Minibinder variants against Saccharolobus solfataricus 8-oxoguanine DNA glycosylase/AP lyase

The target was the 8-oxoguanine DNA glycosylase/AP lyase of Saccharolobus solfataricus.

Target sequence: MLRSLVQNPKVRARVLERVDEFRLNNLSNEEVWFRELTLCLLTANSSFISAYQALNCLGQKIYYANEEEIRNILKSCKYRFYNLKAKYIIMAREKVYGRLKEEIKPLADEDQQLARERLLNIKGIGMKEASHFLRNVGYFDLAIIDRHIIDFMRRIGAIGETNVKQLSKSLYISFENILKSIASNLNMSVGILDLFIWYKETNTIVK

Starting binder sequence: METVEELFRQIEEILRRHGPDSEAGPFSRRMLEKIRQIAVDSPETREQLRRILARMLVWIRFYEQ

Backbone model:
Amino acid sequence: MLRSLVQNPKVRARVLERVDEFRLNNLSNEEVWFRELTLCLLTANSSFISAYQALNCLGQKIYYANEEEIRNILKSCKYRFYNLKAKYIIMAREKVYGRLKEEIKPLADEDQQLARERLLNIKGIGMKEASHFLRNVGYFDLAIIDRHIIDFMRRIGAIGETNVKQLSKSLYISFENILKSIASNLNMSVGILDLFIWYKETNTIVK
Amino acid sequence: METVEELFRQIEEILRRHGPDSEAGPFSRRMLEKIRQIAVDSPETREQLRRILARMLVWIRFYEQ
């Protein structure tokens, strides 16, 4: 099932186009990098669809609006965690906007795991969010271990009856290594495999 | 080997012929707009953009089949 999907020429073309968008984001400016980070902040404890819609509602206001305005936009867009995430967006902007790419790109170009560790210093960014952000700005060696990936790993028998809602860092890395082995057997990086699994679950390459 | 500028023009021409409703249109237009905003400040950046544009051209032609 997954193997037939990764061999489908139209699906492959769609996924590889999205991969090229991530490669282009790597070359893009600070605004693009911060927008991708904001998306990942919004995905924490929320569906991707809700986070994506919320980001679109915020538009350019992530760069300059105050906490109250961001909160009101998130609320009107029906984003559930509008109080907390408005605070987190402001905190992230104050902490990194203006130097996010400058700091992270050199680290990630040398060691993607070190770049992920640095991103954990941002309030609201855990292992999954940091991995997702790095993939979306062109780094493909990290697994984005969300509920969809856990369900996939269970279905194929790669992990047992683990019902962990929150993975420890060591368990995250253990599952990531399993996913890297699966991706290697399919001749792709784990960050690209994520898009095929996502497409299988959602019929879209937007993640 | 085609340049960034040559590849960009080729993709624009194909998109003009196919119209806004083509399967490849919205994605390719979004990519070209992002590329317009990138400062080509090193040979490395230029080569990376060239490779992206070259692959885009392959994918656009693939959708034509």

All structures and outcomes described here are computed predictions, untested by experiment.

The starting binder was the first template, the design on which edits were made until a candidate outranked it. The first candidate combined Phe27→Asn, Met31→Lys and Arg55→Lys. Phe27 had rested against target Glu17 and Glu21, Met31 against target Asp20, Glu21 and Leu24, and Arg55 had salt-bridged target Asp20. The predicted grip loosened greatly. Asn27 and Lys31 both hydrogen-bonded to target Glu17 and Lys55 kept the bridge, but binder Trp59 and Tyr63 lost contact with that glutamate. The new polar bonds apparently compensated poorly for lost packing.

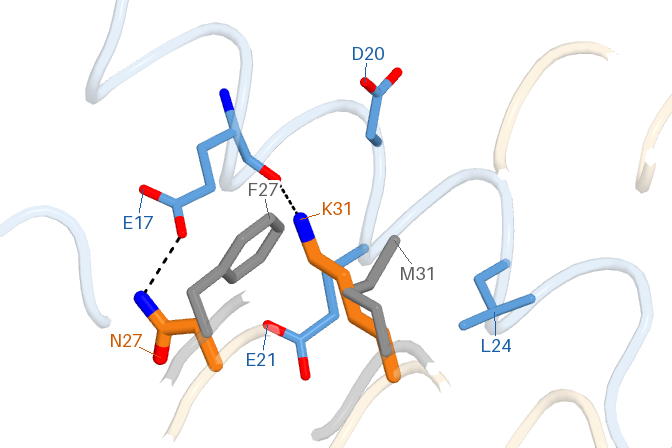
Met31→Lys and Phe27→Asn near target Glu17, Asp20, Glu21 and Leu24, with old side chains gray, new ones orange and target residues blue. In every panel, a dashed line is a polar contact in that particular model; only those that persist from model to model count as bonds in the text.

Next came Met31→Arg, Ile52→Lys and Arg55→Lys. Ile52 had lain against target Arg23 and shared target Leu24 with binder Met31. The computed outcome was strongly negative for binding. No reliable pose emerged, so contacts could not be read; placing two charges around a leucine was a plausible cause.

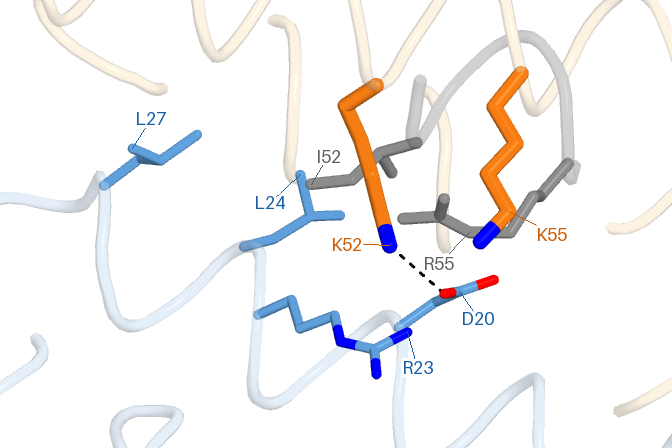
Ile52→Lys and Arg55→Lys near target Asp20, Arg23, Leu24 and Leu27.

Ile35→Tyr, Ile38→Tyr and Arg55→Asn replaced two isoleucines touching target Leu24 and the arginine paired with target Asp20. For this candidate, modelled binding deteriorated sharply. The binder could not be placed with confidence. Crowding near the leucine was possible, though no edit could be singled out.

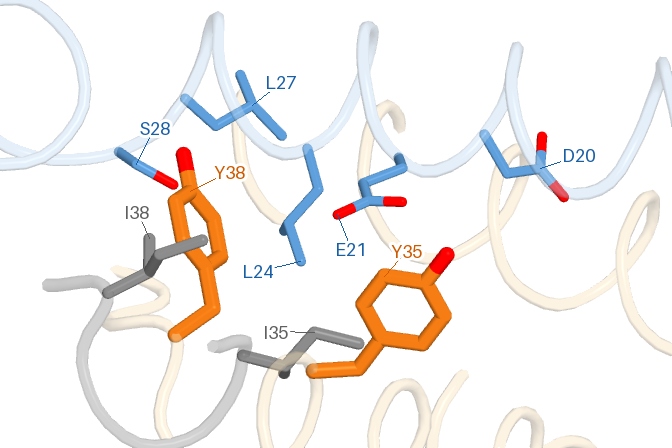
Ile38→Tyr and Ile35→Tyr near target Leu24, Leu27 and Ser28.

Phe27→Arg, Ile35→Phe and Gln48→Ile altered side chains that had touched target Glu17 and Glu21, Leu24, and Leu27, respectively. Here predicted binding suffered. Arg27 salt-bridged target Glu21 but sat near target Arg18, while Phe35 and Ile48 kept their predecessors' partners. Charge repulsion may have contributed, as may the separation of binder Ile52 from target Leu24.

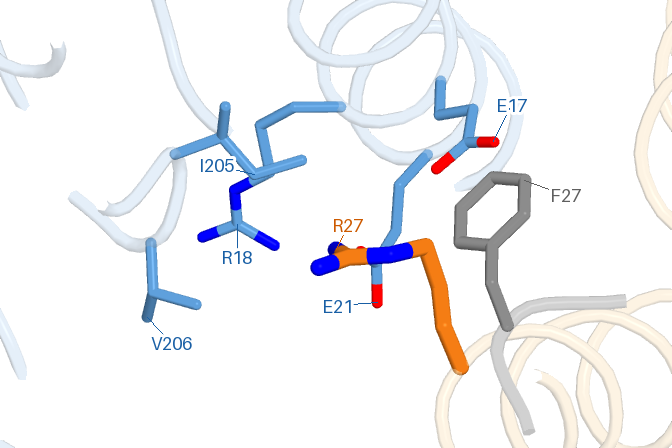
Phe27→Arg near target Glu17, Arg18, Glu21 and Ile205.

Pro26→Arg, Phe27→Gly and Phe62→Val came together. Pro26 had made no steady contact, Phe27 had covered target Glu17 and Glu21, and Phe62 had met target Pro9 and Lys10. As a result of these edits, predicted affinity was gained, and the candidate became the template. Arg26 had no steady partner, Gly27 only grazed target Glu17, and Val62 settled against target Lys10 and Ala13. Removing a proline may have steadied the binder's second helix, or smaller side chains may have improved the fit; neither effect was isolated.

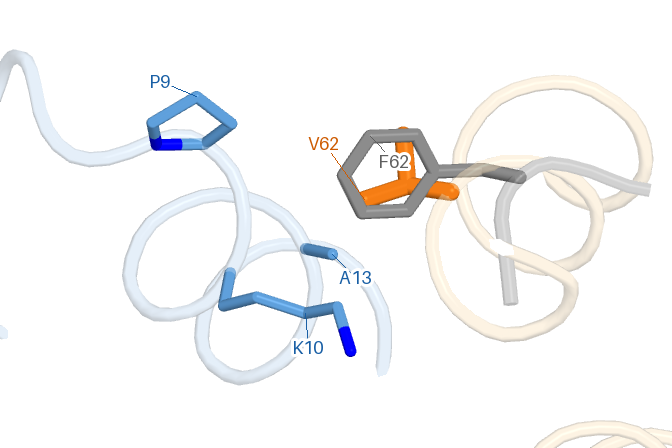
Phe62→Val near target Pro9, Lys10 and Ala13.

Ile38→Tyr alone changed a loop residue that had leaned on target Leu24 and Leu27. The modelled grip neither tightened nor loosened appreciably. Tyr38 lay instead against target Asn29, Glu31, Val32 and Arg35, with a backbone hydrogen bond to the asparagine. It seemed to exchange one patch for another of similar worth, and was not retained.

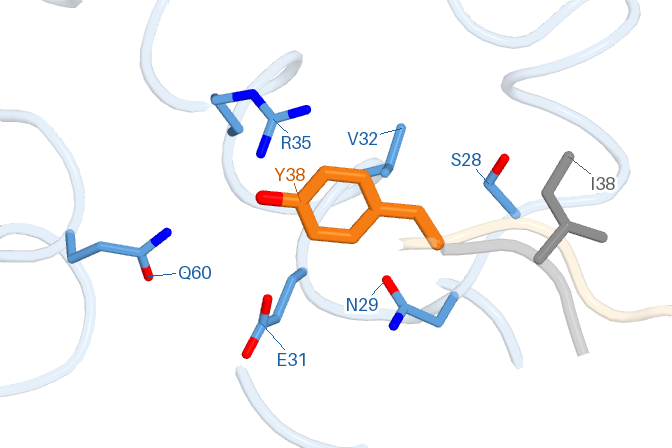
Ile38→Tyr near target Asn29, Glu31, Val32 and Arg35, with the old binder overlaid on the new pose.

Ile38→Val shortened the same side chain beside the two target leucines. Against the template, the computed outcome was slightly negative. Val38 reached target Leu27 but no longer Leu24, suggesting a small packing loss without the tyrosine's compensating contacts.

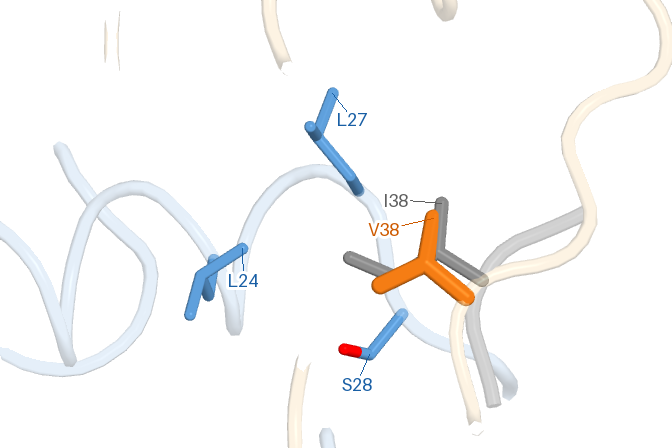
Ile38→Val near target Leu24, Leu27 and Ser28.

Arg55→His replaced a residue that had bridged target Asp20 while lying beside the like-charged target Arg23. Predicted binding persisted about unchanged, and the template stood. His55 hydrogen-bonded to both residues and touched target Leu16. The salt bridge appeared dispensable, perhaps because neighboring repulsion had offset its value.

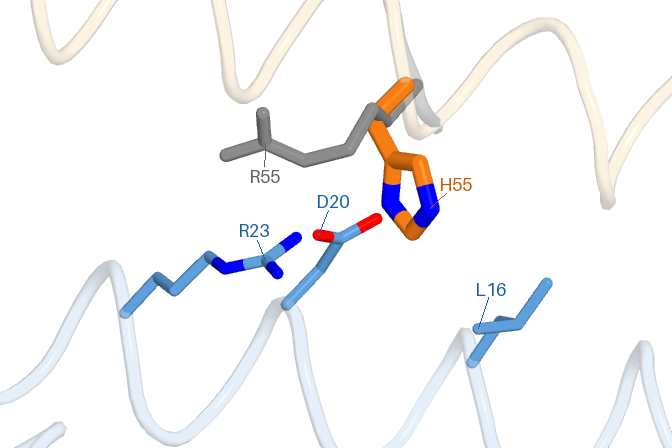
Arg55→His near target Leu16, Asp20 and Arg23.

Lys34→Met, Thr45→Lys and Arg55→Ser followed. Lys34 had hydrogen-bonded to target Asn25, Thr45 had brushed target Leu27, and Arg55 had paired with target Asp20. On this combination, modelled binding improved, and all three edits entered the template. Met34 contacted target Leu24, Lys45 lay against target Leu27, and Ser55 hydrogen-bonded to target Asp20. Fuller coverage of the leucines and a neutral residue near target Arg23 could both have helped.

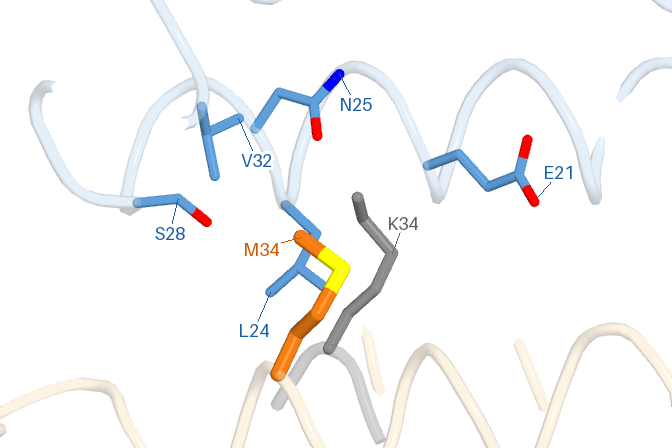
Lys34→Met near target Glu21, Leu24 and Asn25.

Met34→Val, Ile52→Asn and Val58→Phe changed residues resting on target Leu24, on Arg23 and Leu24, and on Leu16, respectively. As a result, much predicted affinity was lost. Val34 and Asn52 kept those neighbors, the latter adding a hydrogen bond to the target Asp20 backbone, while Phe58 scarcely reached target Leu16. Burying a polar amide in place of isoleucine was a likely cost, though untested alone.

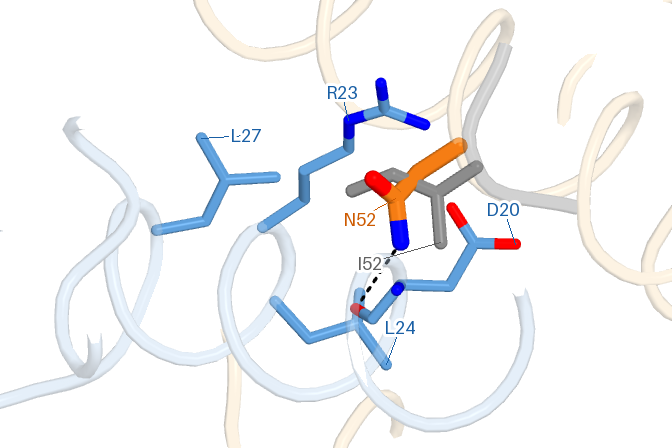
Ile52→Asn near target Asp20, Arg23, Leu24 and Leu27.

Another candidate carried Arg51→Glu, Ser55→His and Tyr63→Phe. Arg51 had lacked a steady partner, Ser55 had bonded to target Asp20, and Tyr63 had touched target Ala13 and Arg14 while hydrogen-bonding to target Glu17. The predicted grip loosened. Glu51 hardly met target Arg23, and His55 kept the aspartate bond. Phe63 lay on target Lys10, Ala13 and Arg14 but lost the glutamate. Since histidine had been tolerated earlier, the missing tyrosine hydroxyl was a reasonable suspect, although histidine might also have been poorer than serine.

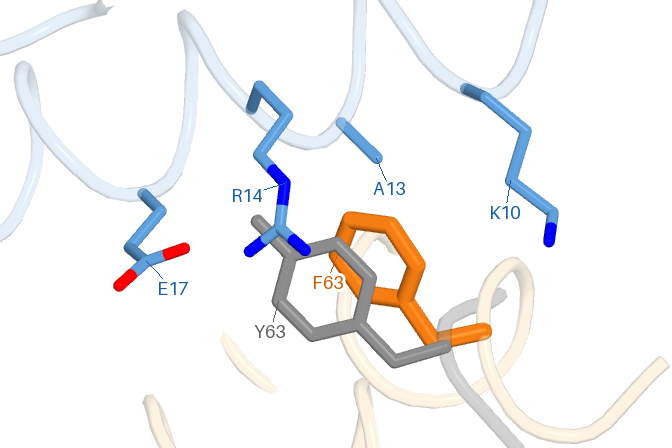
Tyr63→Phe near target Lys10, Ala13, Arg14 and Glu17.

Arg30→Lys, Lys45→Tyr and Val62→Asp involved a salt bridge to target Glu21, a contact with target Leu27, and packing against target Lys10 and Ala13, respectively. The computed outcome was roughly flat, and the template was kept. Lys30 lost the bridge and Asp62 made only glancing contact, whereas Tyr45 touched target Leu27 and Lys105 and hydrogen-bonded to target Lys101. Gains and losses may have cancelled.

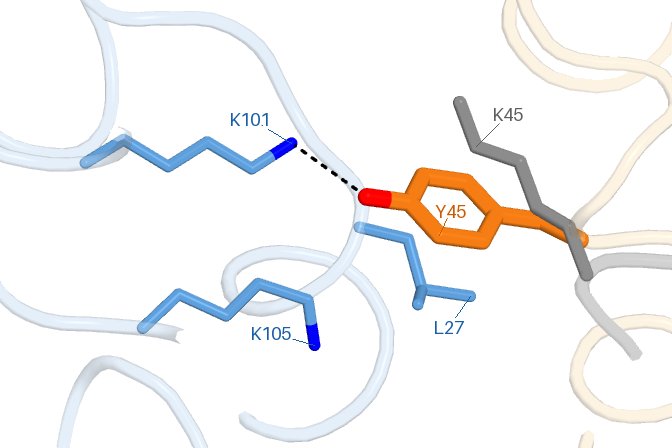
Lys45→Tyr near target Leu27, Lys101 and Lys105.

Glu23→Asp, Met31→Arg and Met56→Lys were tried together. Binder Glu23 had salt-bridged target Lys10 and Arg14, Met31 had touched target Asp20, Glu21 and Leu24, and Met56 had bonded to target Asp20 through its backbone. For this candidate, expected binding deteriorated severely. Asp23 lost both bridges, Arg31 paired with target Glu21 but left the leucine, and Lys56 kept the backbone bond. Every candidate with a positive charge at binder position 31 had fared badly, suggesting a nonpolar preference, though other edits were always present.

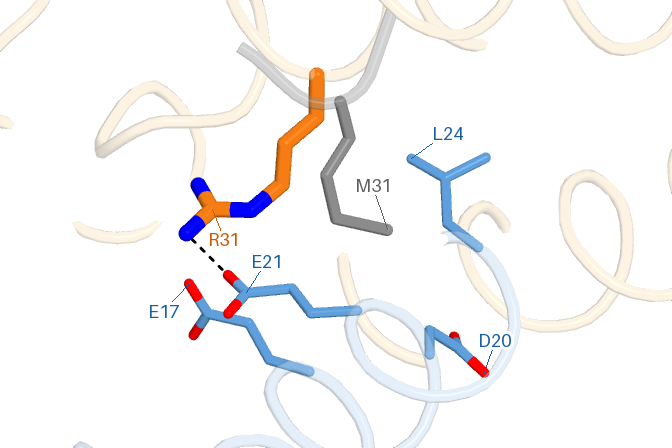
Met31→Arg near target Glu17, Asp20, Glu21 and Leu24.

Arg30→Ile, Arg51→Glu and Ile52→Asn replaced the partner of target Glu21, a residue without steady contact, and the isoleucine against target Arg23 and Leu24. Here predicted binding suffered heavily. No trustworthy pose was available to explain why, but the result fitted the earlier setbacks with polar residues at binder position 52.

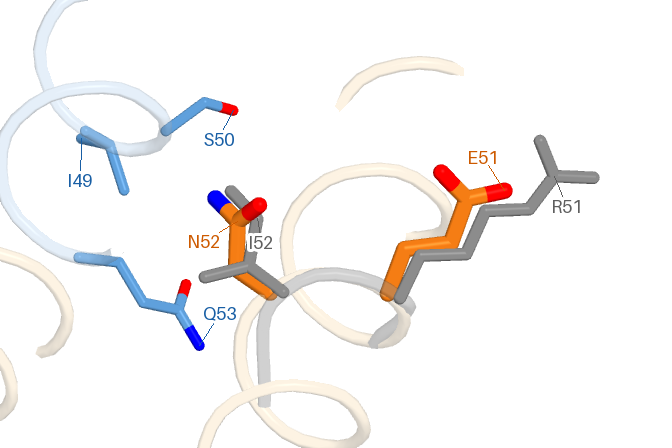
Ile52→Asn and Arg51→Glu with target Ile49, Ser50 and Gln53, the old binder overlaid on the new pose.

Trp59→Thr alone replaced a ring that had spanned target Ala13, Leu16 and Glu17 and hydrogen-bonded to target Asp20. As a result, predicted affinity fell. Thr59 retained only the alanine and leucine contacts, and binder Tyr63 also lost target Glu17. The broad indole probably supplied both surface coverage and a hydrogen-bond donor with a reach that threonine lacked.

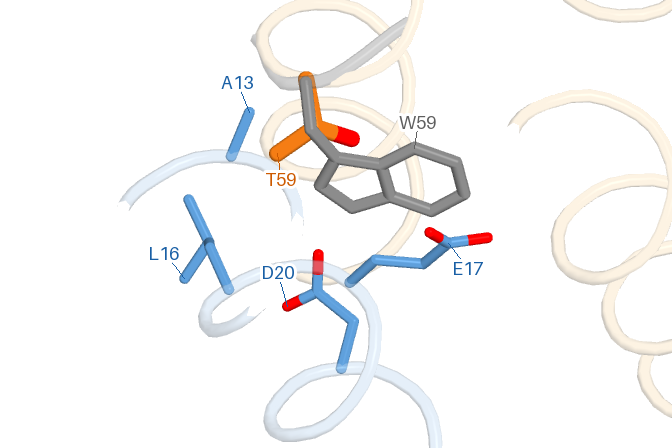
Trp59→Thr near target Ala13, Leu16, Glu17 and Asp20.

Met56→Ala changed a residue whose only steady target contact had been its backbone hydrogen bond to Asp20. The modelled grip tightened, and the edit was kept. Ala56 preserved that bond. Binder Arg26 gained a salt bridge to target Glu17, Met34 reached target Glu21, and Lys45 bonded to the target Leu27 backbone, while binder Met31 and Leu49 shed some contacts. The local contact did not explain the gain; a small, helix-favoring alanine may have let the binder seat differently.

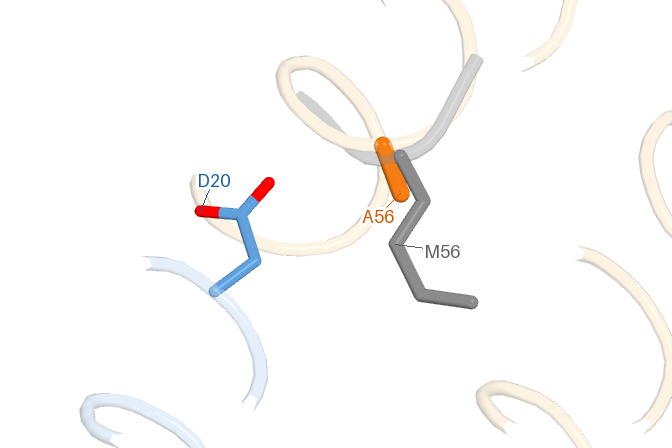
Met56→Ala near target Asp20.

This candidate was the best overall, with predicted binding far better than the starting binder's. It carried Pro26→Arg, Phe27→Gly, Lys34→Met, Thr45→Lys, Arg55→Ser, Met56→Ala and Phe62→Val.

Final binder sequence: METVEELFRQIEEILRRHGPDSEAGRGSRRMLEMIRQIAVDSPEKREQLRRILASALVWIRVYEQ

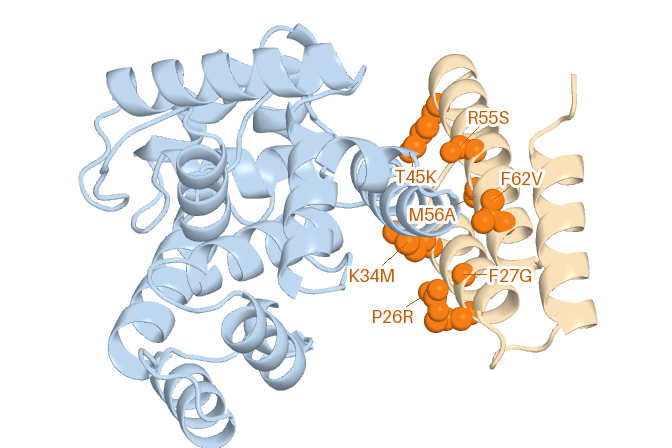
The final complex, with the target pale blue, the binder pale orange and side chains differing from the start as orange spheres.

The predictions favored a binder that covered target Leu24 and Leu27 with mostly nonpolar side chains. Binder Met31, Met34, Ile35, Ile38 and Ile52 formed that patch, with Lys45 and Gln48 at its edge. Further along the target helix, they favored aromatics able to donate hydrogen bonds, Trp59 to target Asp20 and, less certainly, Tyr63 to target Glu17, beside a compact Val62.

Near target Asp20, the preferred design had small, neutral residues: a hydrogen-bonding serine at binder position 55 and alanine at 56. Long charged side chains at binder Glu23, Arg26 and Arg30 complemented target Arg14, Glu17 and Glu21. The predictions disfavored shrinking binder Trp59 and, mildly, Ile38. They also argued against positive charge at binder position 31 and polar residues at 52, although that evidence came entirely from combined edits.